The target is a helix-turn-helix protein from Collimonas.

Target sequence: MKNTDDFEKYTENANKLLDAVMARLDLKSDAALSRCLAVTPPVISKIRHGRTEIGAAMLISLHEASDLSIAELKIFLKSDGVSRMCDS

Starting nanobody, numbered sequentially along the chain: QVQLVESGGGLVQPGGSLRLSCAASGFAVSEAVMNWYRQVPGQGLEWVTSIFSTDLAVYADSVKGRFTVSRDNPKSTVSLQMNSLKPEDTGVYYCMATPLDNPDEEHWGQGTQVTVSS

This is the structural model for those sequences.
């Protein structure tokens, strides 16, 4: 884990992505999400609390469940939200 | 050449509504992740919302339930409907596009001012 601020932004993005996917699929709990994505509930918990990233297998499961392309998922998850002050 | 132009900002009373528009040229909005950011006075840029090619939208907690993002692919536009506006929503709103085929590119508009004040 290289940069705490980068991982905090990733965690915020991951949480928002998971919540949006849950809402679209009408999944009402992380337990339901974990079954849908074929991961264990501790994996979801670790992602939500910034202890791990969404792995490749889970990205594929997200793609299959939501129709979002892998490219879109990676773009959103890695977005900084804010670059350092705008390039001059 | 890629260009994004925001419009629809203005002065509105608290509780009011505004609809922002982002007109895109030089690329297909269907082939990018489209985003809204805002610059709040005295703070850095704040992410507001993203909309994916499948129309799945993700929102910042501060705007969820009040703002709705949408896209119109034939018109090459993305819109942000802002309801129940609060003074803390005041800022310059920017449209940003990240193309799927070149995710290291960020294309930014010049912004549109939103002021929520009595």
């Amino acid at each position: 884990m290289k940069n705490t601020d980068d991982f905090e932004k990733y965690t915020e993005n991951a949480n928002k992505l998971l919540d949006a996917v849950m809402a679209r699929l009408d999944l009402k709990s992380d337990a339901a999400l974990s079954r849908c994505l074929a991961v264990t509930p501790p994996v979801i918990s670790k992602i939500r609390h910034g202890r791990t990233e969404i792995g490749a297998a889970m990205l594929i499961s997200l793609h299959e469940a939501s129709d979002l392309s892998i490219a879109e998922l990676k773009i959103f998850l890695k977005s900084d939200g804010v670059s350092r002050m705008c390039d001059s | 050449q890629v260009q994004l132009v925001e419009s629809g900002g203005g002065l509105v009373q608290p509780g009011g509504s505004l609809r922002l528009s982002c007109a895109a040229s030089g690329f297909a909005v269907s082939e990018a992740v489209m985003n809204w950011y805002r610059q709040v006075p005295g703070q850095g840029l704040e992410w507001v919302t993203s909309i994916f090619s499948t129309d799945l939208a993700v929102y910042a907690d501060s705007v969820k339930g009040r703002f709705t993002v949408s896209r119109d692919n034939p018109k090459s536009t993305v819109s942000l409907q802002m309801n129940s506006l609060k003074p803390e929503d005041t800022g310059v709103y920017y449209c940003m596009a990240t193309p799927l085929d070149n995710p290291d590119e960020e294309h930014w508009g010049q912004g549109t001012q939103v002021t929520v004040s009595s």

All structures and changes in binding described here are computed predictions, not laboratory measurements.

## Ser50→Ile and Ser53→Asn

With the starting nanobody as the reference, what do Ser50→Ile and Ser53→Asn do in its CDR2? Together they are predicted to destabilize the complex, and both are discarded. In the reference, Ser50 rests against the target's Phe76, while Ser53 hydrogen-bonds to the target's Glu72 through both backbone and side chain. The mutant has no reliable placement on the target, so neither substitution can be singled out.

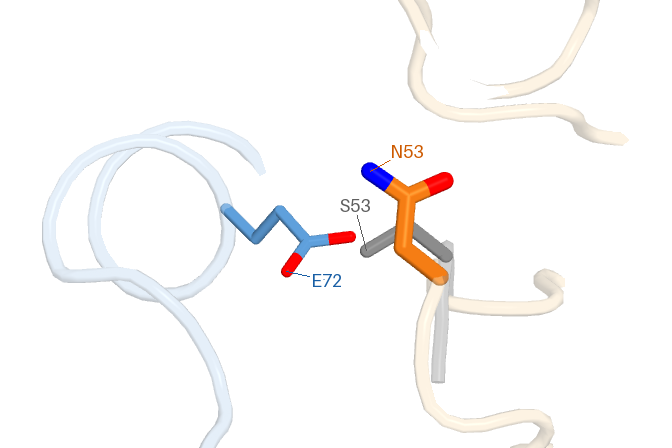
Ser53→Asn is shown beside the target's Glu72, with the old side chain gray, the new one orange and target residues blue. These views use one predicted model apiece and draw its polar contacts as dashes; only those that persist from model to model count as bonds in the text.

## Leu56→Phe

Does Leu56→Phe, further along CDR2, make a difference? The mutant ranks about level with the reference, which stays. Leucine touches the target's Ala20, Arg24 and Leu68, and the larger ring also reaches Leu17 and Val21. The binder's Val58 picks up the target's Ala20, but its Thr54 loses Asp67 and Leu68, so gains and losses may cancel.

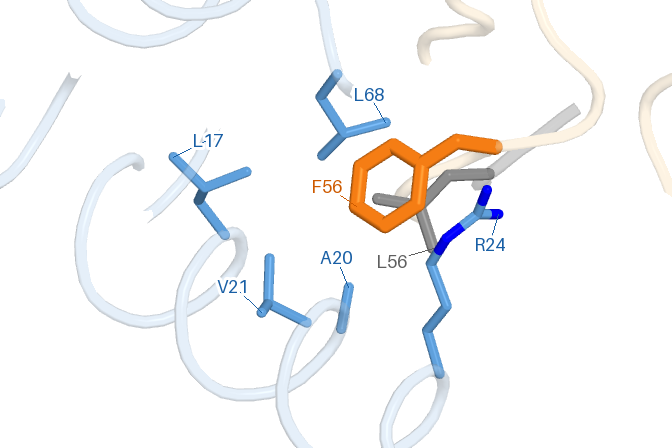
Leu56→Phe is shown with the target's Leu17, Ala20, Val21, Arg24 and Leu68.

## Ser53→Arg

What comes of adding a positive charge with Ser53→Arg? Predicted affinity is essentially unchanged, and serine remains. Arginine keeps the backbone hydrogen bond to the target's Glu72 and replaces serine's side-chain bond with packing and a salt bridge. One polar link to the glutamate seems to stand in for another.

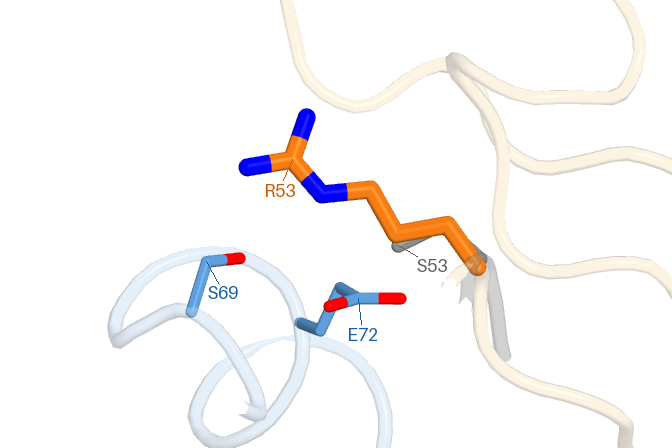
Ser53→Arg is shown with the target's Ser69 and Glu72.

## Leu56→Tyr and Pro103→Val

How does the binder take Leu56→Tyr in CDR2 with Pro103→Val in CDR3? The pair is expected to reduce affinity sharply and is dropped. Leu56 lies against the target's Ala20, Arg24 and Leu68, and Pro103 against Ile75, but the mutant finds no dependable binding position. Tyrosine may force a hydroxyl into a largely nonpolar patch, or losing proline may loosen CDR3.

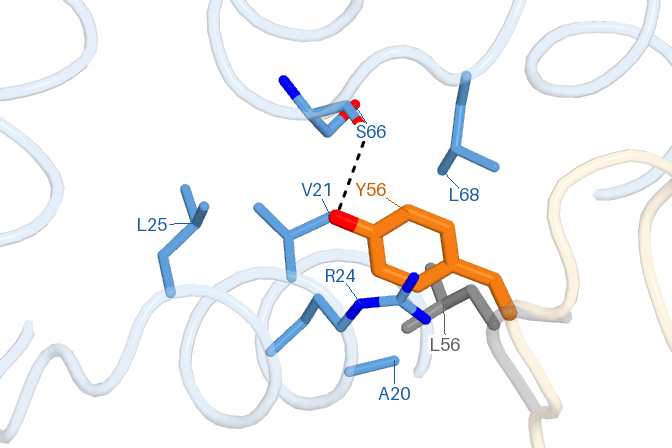
Leu56→Tyr is shown among the target's Ala20, Val21, Arg24, Leu25, Ser66 and Leu68.

## Ser53→Lys and Leu56→Tyr

And if Leu56→Tyr comes with Ser53→Lys instead? This mutant also ranks far lower, leaving the reference in place. Its docking is too uncertain to show what becomes of the contacts with the target's Glu72 or the patch around Ala20. Tyrosine is common to both mutants, and position 53 tolerates another long, positive side chain, so suspicion falls on Tyr56, although it is never tested alone.

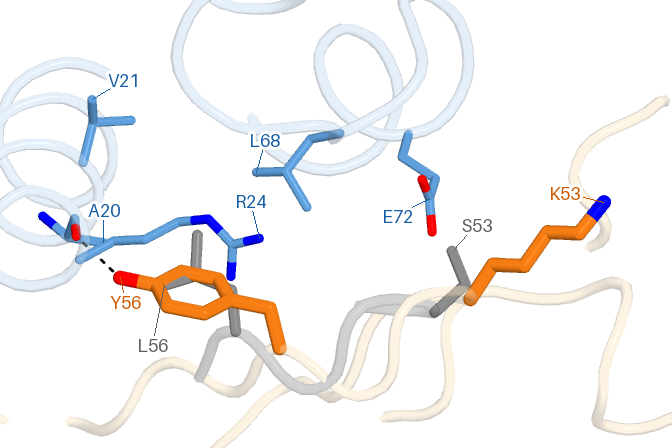
Leu56→Tyr and Ser53→Lys are shown with the target's Ala20, Val21, Arg24, Leu68 and Glu72.

## Ser50→Pro

What does Ser50→Pro do on its own? It is expected to hurt binding and is not kept. Serine sits against the target's Phe76, whereas the proline mutant cannot be placed with confidence. Proline removes a backbone hydrogen-bond donor and restricts the chain, which could distort the strand leading into the CDR2 loop.

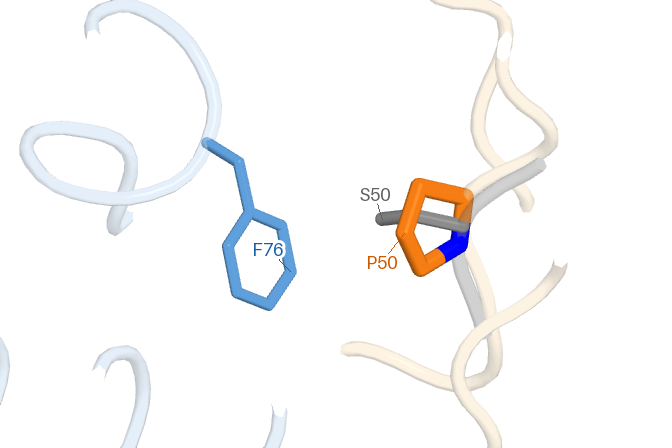
Ser50→Pro is shown next to the target's Phe76.

## Leu100→Val

How does the shorter side chain of Leu100→Val fare in CDR3? It is predicted to stabilize the complex, and this mutant becomes the reference. Both residues lie against the target's Glu72, and the new contact appears elsewhere, between the binder's Phe52 and the target's Leu73. The compact valine may let the binder settle more closely on this helix.

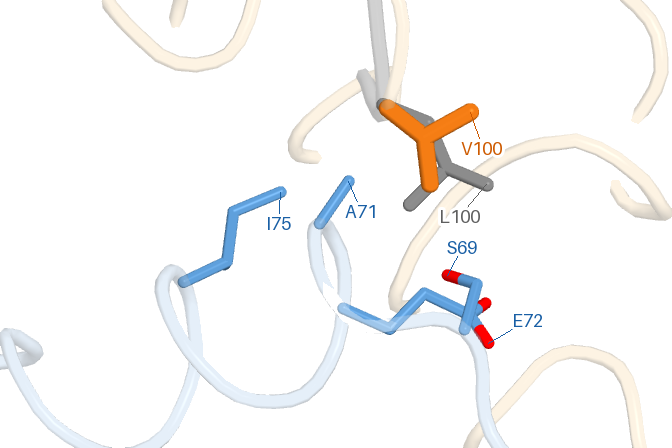
Leu100→Val is shown with the target's Ser69, Ala71, Glu72 and Ile75.

## Leu56→Ser

What about a small, polar residue in CDR2, with Leu56→Ser? The mutant ranks far lower, so leucine stays. Leucine covers the target's Ala20, Leu68 and part of Arg24, and with serine no convincing arrangement of the two proteins emerges. This single substitution suggests that nonpolar bulk at position 56 helps anchor the binder.

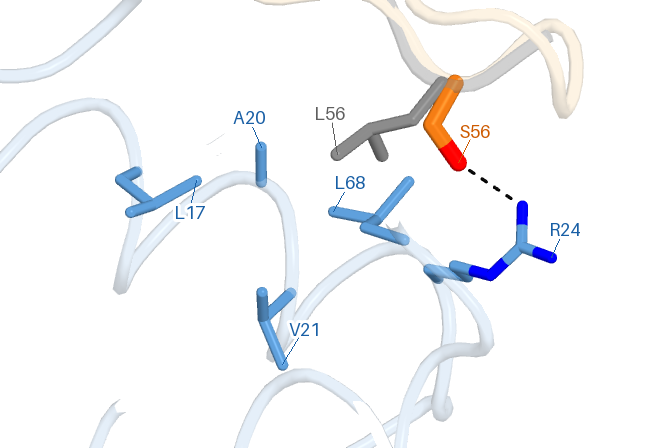
Leu56→Ser is shown with the target's Leu17, Ala20, Val21, Arg24 and Leu68.

## Leu56→Phe on the Val100 background

What does Leu56→Phe do now that the binder carries Val100? This time it is expected to enhance affinity, and it joins the reference. The ring again adds the target's Leu17 and Val21 to leucine's contacts. Meanwhile the binder's Phe52 loses Leu68, and its Thr54 gives up Asp67 and a backbone hydrogen bond to Arg24. Fuller coverage of the hydrophobic patch plausibly outweighs these losses, though the contacts do not explain why the gain appears only with Val100.

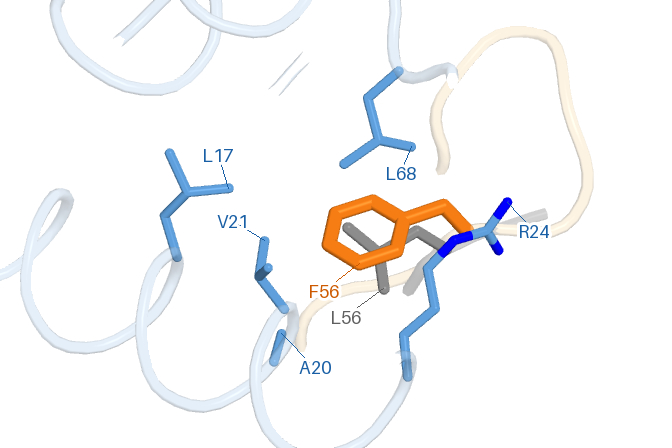
Leu56→Phe is shown facing the target's Leu17, Ala20, Val21, Arg24 and Leu68.

## Glu31→Asp and Glu106→Tyr

What follows from Glu31→Asp in CDR1 together with Glu106→Tyr in CDR3? The pair is predicted to stabilize the complex, and both are carried forward. Position 31 makes no lasting contact with either side chain. Glu106 has a salt bridge to the target's Arg84; tyrosine gives this up, but lies across Asp80, Gly81 and Arg84 and hydrogen-bonds to the Asp80 backbone.

Nearby, the binder's Tyr37 bonds to the target's Gly81 backbone and touches Val82, while its Asp104 gains a backbone hydrogen bond to Arg84. Glycine leaves room for a flat ring to approach the main chain, making Tyr106 the likelier contributor, though the two substitutions are not separated.

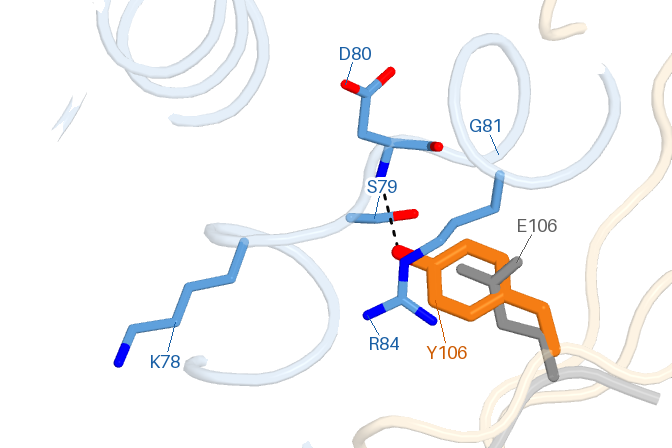
Glu106→Tyr is shown with the target's Lys78, Ser79, Asp80, Gly81 and Arg84.

## Thr98→Ile and Pro99→Leu

How do the neighboring CDR3 substitutions Thr98→Ile and Pro99→Leu turn out? They are expected to help binding, and both enter the reference. Position 98 presses on the target's Ile75 before and after, position 99 only grazes it, and the binder's Tyr37 loses its contact with Val82. The contacts offer no clear explanation. Isoleucine may be a better nonpolar partner for Ile75, or replacing proline may relax the loop.

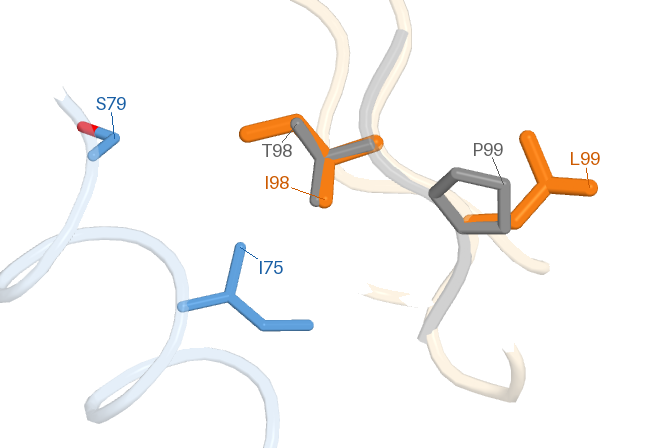
Thr98→Ile and Pro99→Leu are shown with the target's Ile75 and Ser79.

## Ser50→Gly and Phe56→Asp

Where do Ser50→Gly and Phe56→Asp leave the binder? They are predicted to destabilize the complex severely, and neither is kept. The mutant has no trustworthy docked position. Glycine removes the side chain that meets the target's Phe76, and aspartate puts a charge where the ring covers Leu17, Ala20, Val21 and Leu68. Either could be responsible, and the target's nearby Arg24 apparently cannot rescue the pair.

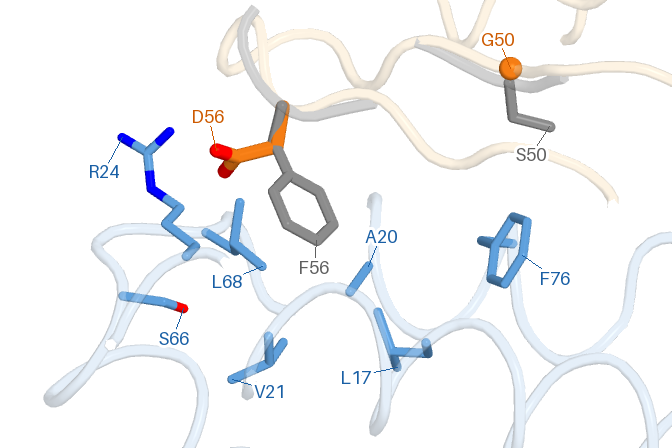
Phe56→Asp and Ser50→Gly, laid onto the earlier design's pose, are shown with target residues including Leu17, Val21, Arg24, Leu68 and Phe76.

## Phe56→His and Val58→Glu

What happens when CDR2 takes Phe56→His and Val58→Glu? A large drop in affinity is expected, so the reference stands. Histidine leaves the whole patch that phenylalanine covers and touches the target's Phe76 instead. Glu58 keeps valine's contacts with Lys16 and Phe76 but loses Ala20.

The binder shifts: its Thr54 meets the target's Asp67 and Leu68, while its Tyr37 lets go of Gly81 and its Trp47 of Lys16. Two more polar side chains probably suit this surface poorly, though their shares of the loss are unknown.

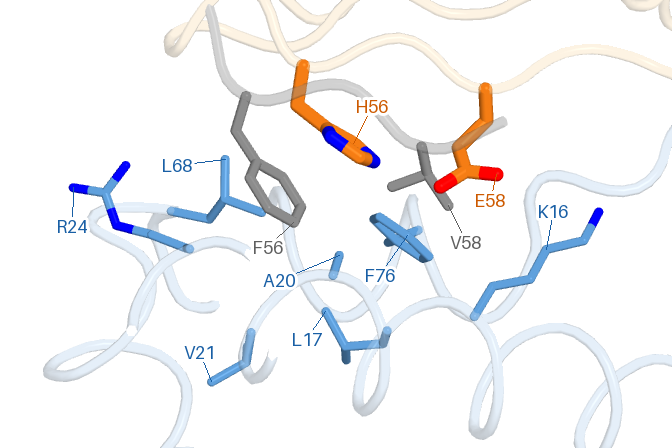
Phe56→His and Val58→Glu are shown with target residues including Lys16, Ala20, Arg24, Leu68 and Phe76.

## Ile98→Val and Tyr106→Glu

What is the effect of Ile98→Val and Tyr106→Glu in CDR3? The mutant ranks lower and is set aside. Val98 still touches the target's Ile75, although the binder's Val100 no longer does. Glu106 only brushes Asp80, Gly81 and Arg84, without tyrosine's hydrogen bond or the earlier salt bridge. The bonds from the binder's Tyr37 to Gly81 and Asp104 to Arg84 also vanish. This supports a role for Tyr106, but the smaller residue at 98 may contribute.

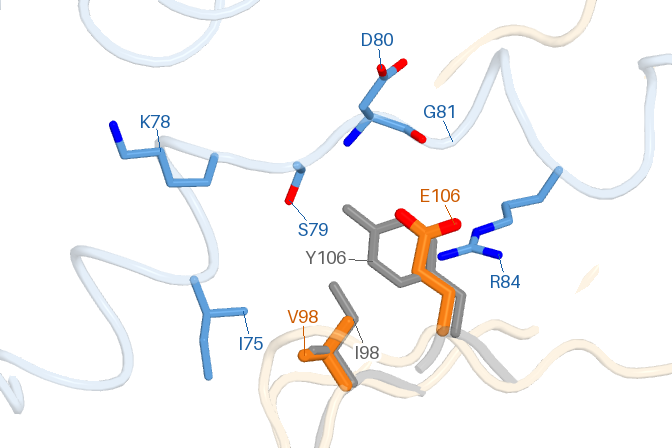
Tyr106→Glu and Ile98→Val are shown with target residues including Ile75, Asp80, Gly81 and Arg84.

## Phe56→Gly and Tyr106→Leu

What results from exchanging two aromatic residues, with Phe56→Gly and Tyr106→Leu? The combination is expected to hurt binding badly and is dropped. No reliable complex is modelled. Glycine has nothing with which to cover the target's patch around Val21, and leucine lacks a hydroxyl for the Asp80 backbone. With both sites changed, this says little about Leu106 alone.

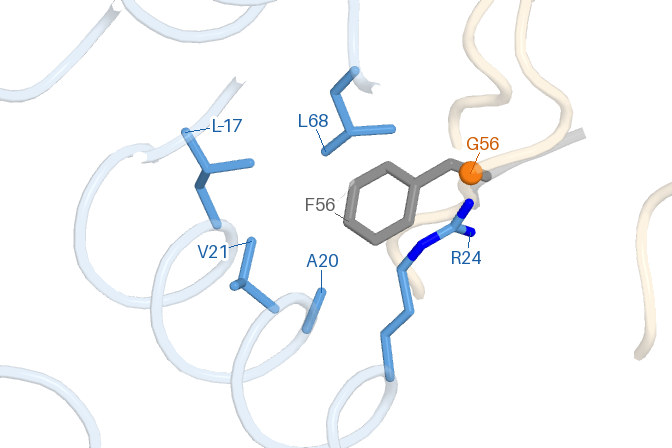
Phe56→Gly is shown with the target's Leu17, Ala20, Val21, Arg24 and Leu68.

## Ser53→Tyr

How does an aromatic ring fare with Ser53→Tyr? It is predicted to destabilize the complex greatly, so serine is retained. Tyrosine keeps the backbone hydrogen bond to the target's Glu72 and leans against that residue, but serine's side-chain bond is gone, as is the contact between the binder's Val100 and Glu72. Arginine is tolerated here in the starting design, so the trouble may be rigid bulk with no replacement polar link, rather than size alone.

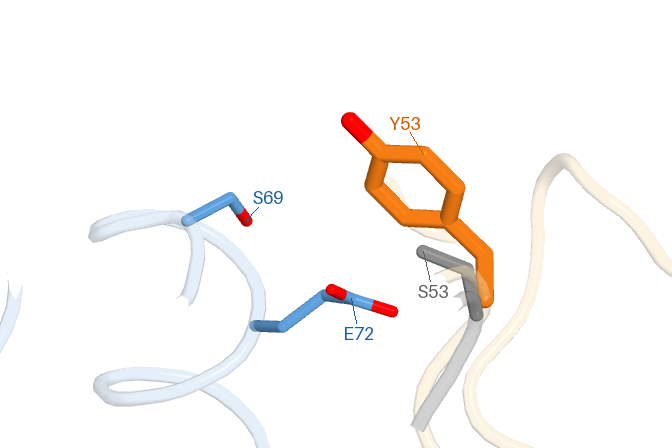
Ser53→Tyr is shown with the target's Ser69 and Glu72.

## Phe56→Ser

What does Phe56→Ser do on this background? It is expected to reduce affinity steeply, and phenylalanine stays. Serine hydrogen-bonds to the target's Arg24 and still touches Leu68, but leaves Leu17, Ala20 and Val21. Farther away, the binder's Tyr37 loses Gly81 and its Val100 loses Glu72. A hydrogen bond seems a poor exchange for nonpolar packing that steadies the wider interface.

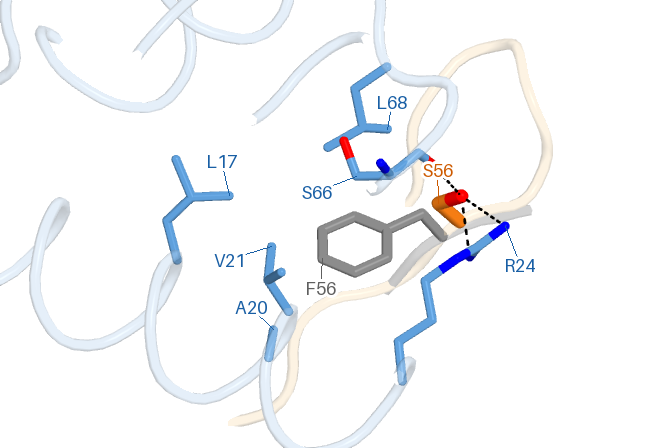
Phe56→Ser is shown with the target's Leu17, Ala20, Val21, Arg24, Ser66 and Leu68.

## What the target wants

The best design carries Glu31→Asp, Leu56→Phe, Thr98→Ile, Pro99→Leu, Leu100→Val and Glu106→Tyr. It ranks far higher than the starting nanobody, and its interface is predicted with confidence.

Its sequence: QVQLVESGGGLVQPGGSLRLSCAASGFAVSDAVMNWYRQVPGQGLEWVTSIFSTDFAVYADSVKGRFTVSRDNPKSTVSLQMNSLKPEDTGVYYCMAILVDNPDEYHWGQGTQVTVSS

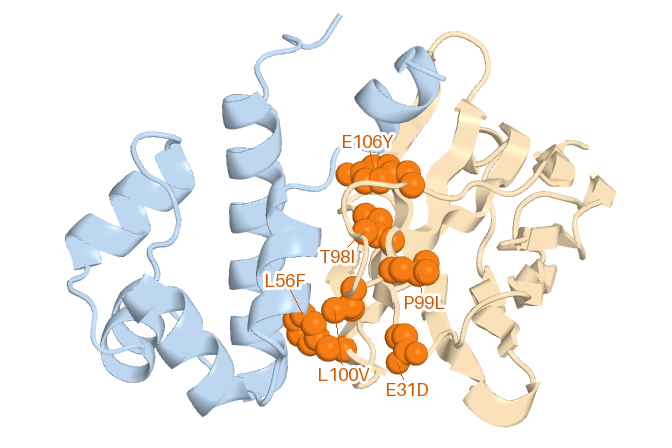
The whole final complex is shown with the target pale blue, the binder pale orange and the side chains that differ from the start as orange spheres.

The predictions favor a large, nonpolar side chain at binder position 56, with phenylalanine covering the target's Leu17, Ala20, Val21, Arg24 and Leu68. Around the target's Phe76, they favor keeping Trp47, Ser50, Phe52 and Val58, although Trp47 and Phe52 are never varied. Binder position 53 does well with a polar link to the target's Glu72, which serine supplies compactly.

In CDR3, the favored design sets the branched, nonpolar Ile98 and Val100 against the target's Ile75, alongside Pro103. Its Tyr106 and framework Tyr37 lie against the target's Gly81 and hydrogen-bond to the backbone of Asp80 and Gly81, respectively. The separate value of Asp31 and Leu99 remains unknown.

The predictions argue against serine at 56, proline at 50 and tyrosine at 53. From paired substitutions only, they also caution against tyrosine, histidine, aspartate or glycine at 56, isoleucine or glycine at 50, and glutamate at 58 or 106. Above all, they favor keeping the target's hydrophobic patch covered over trading that packing for a polar contact.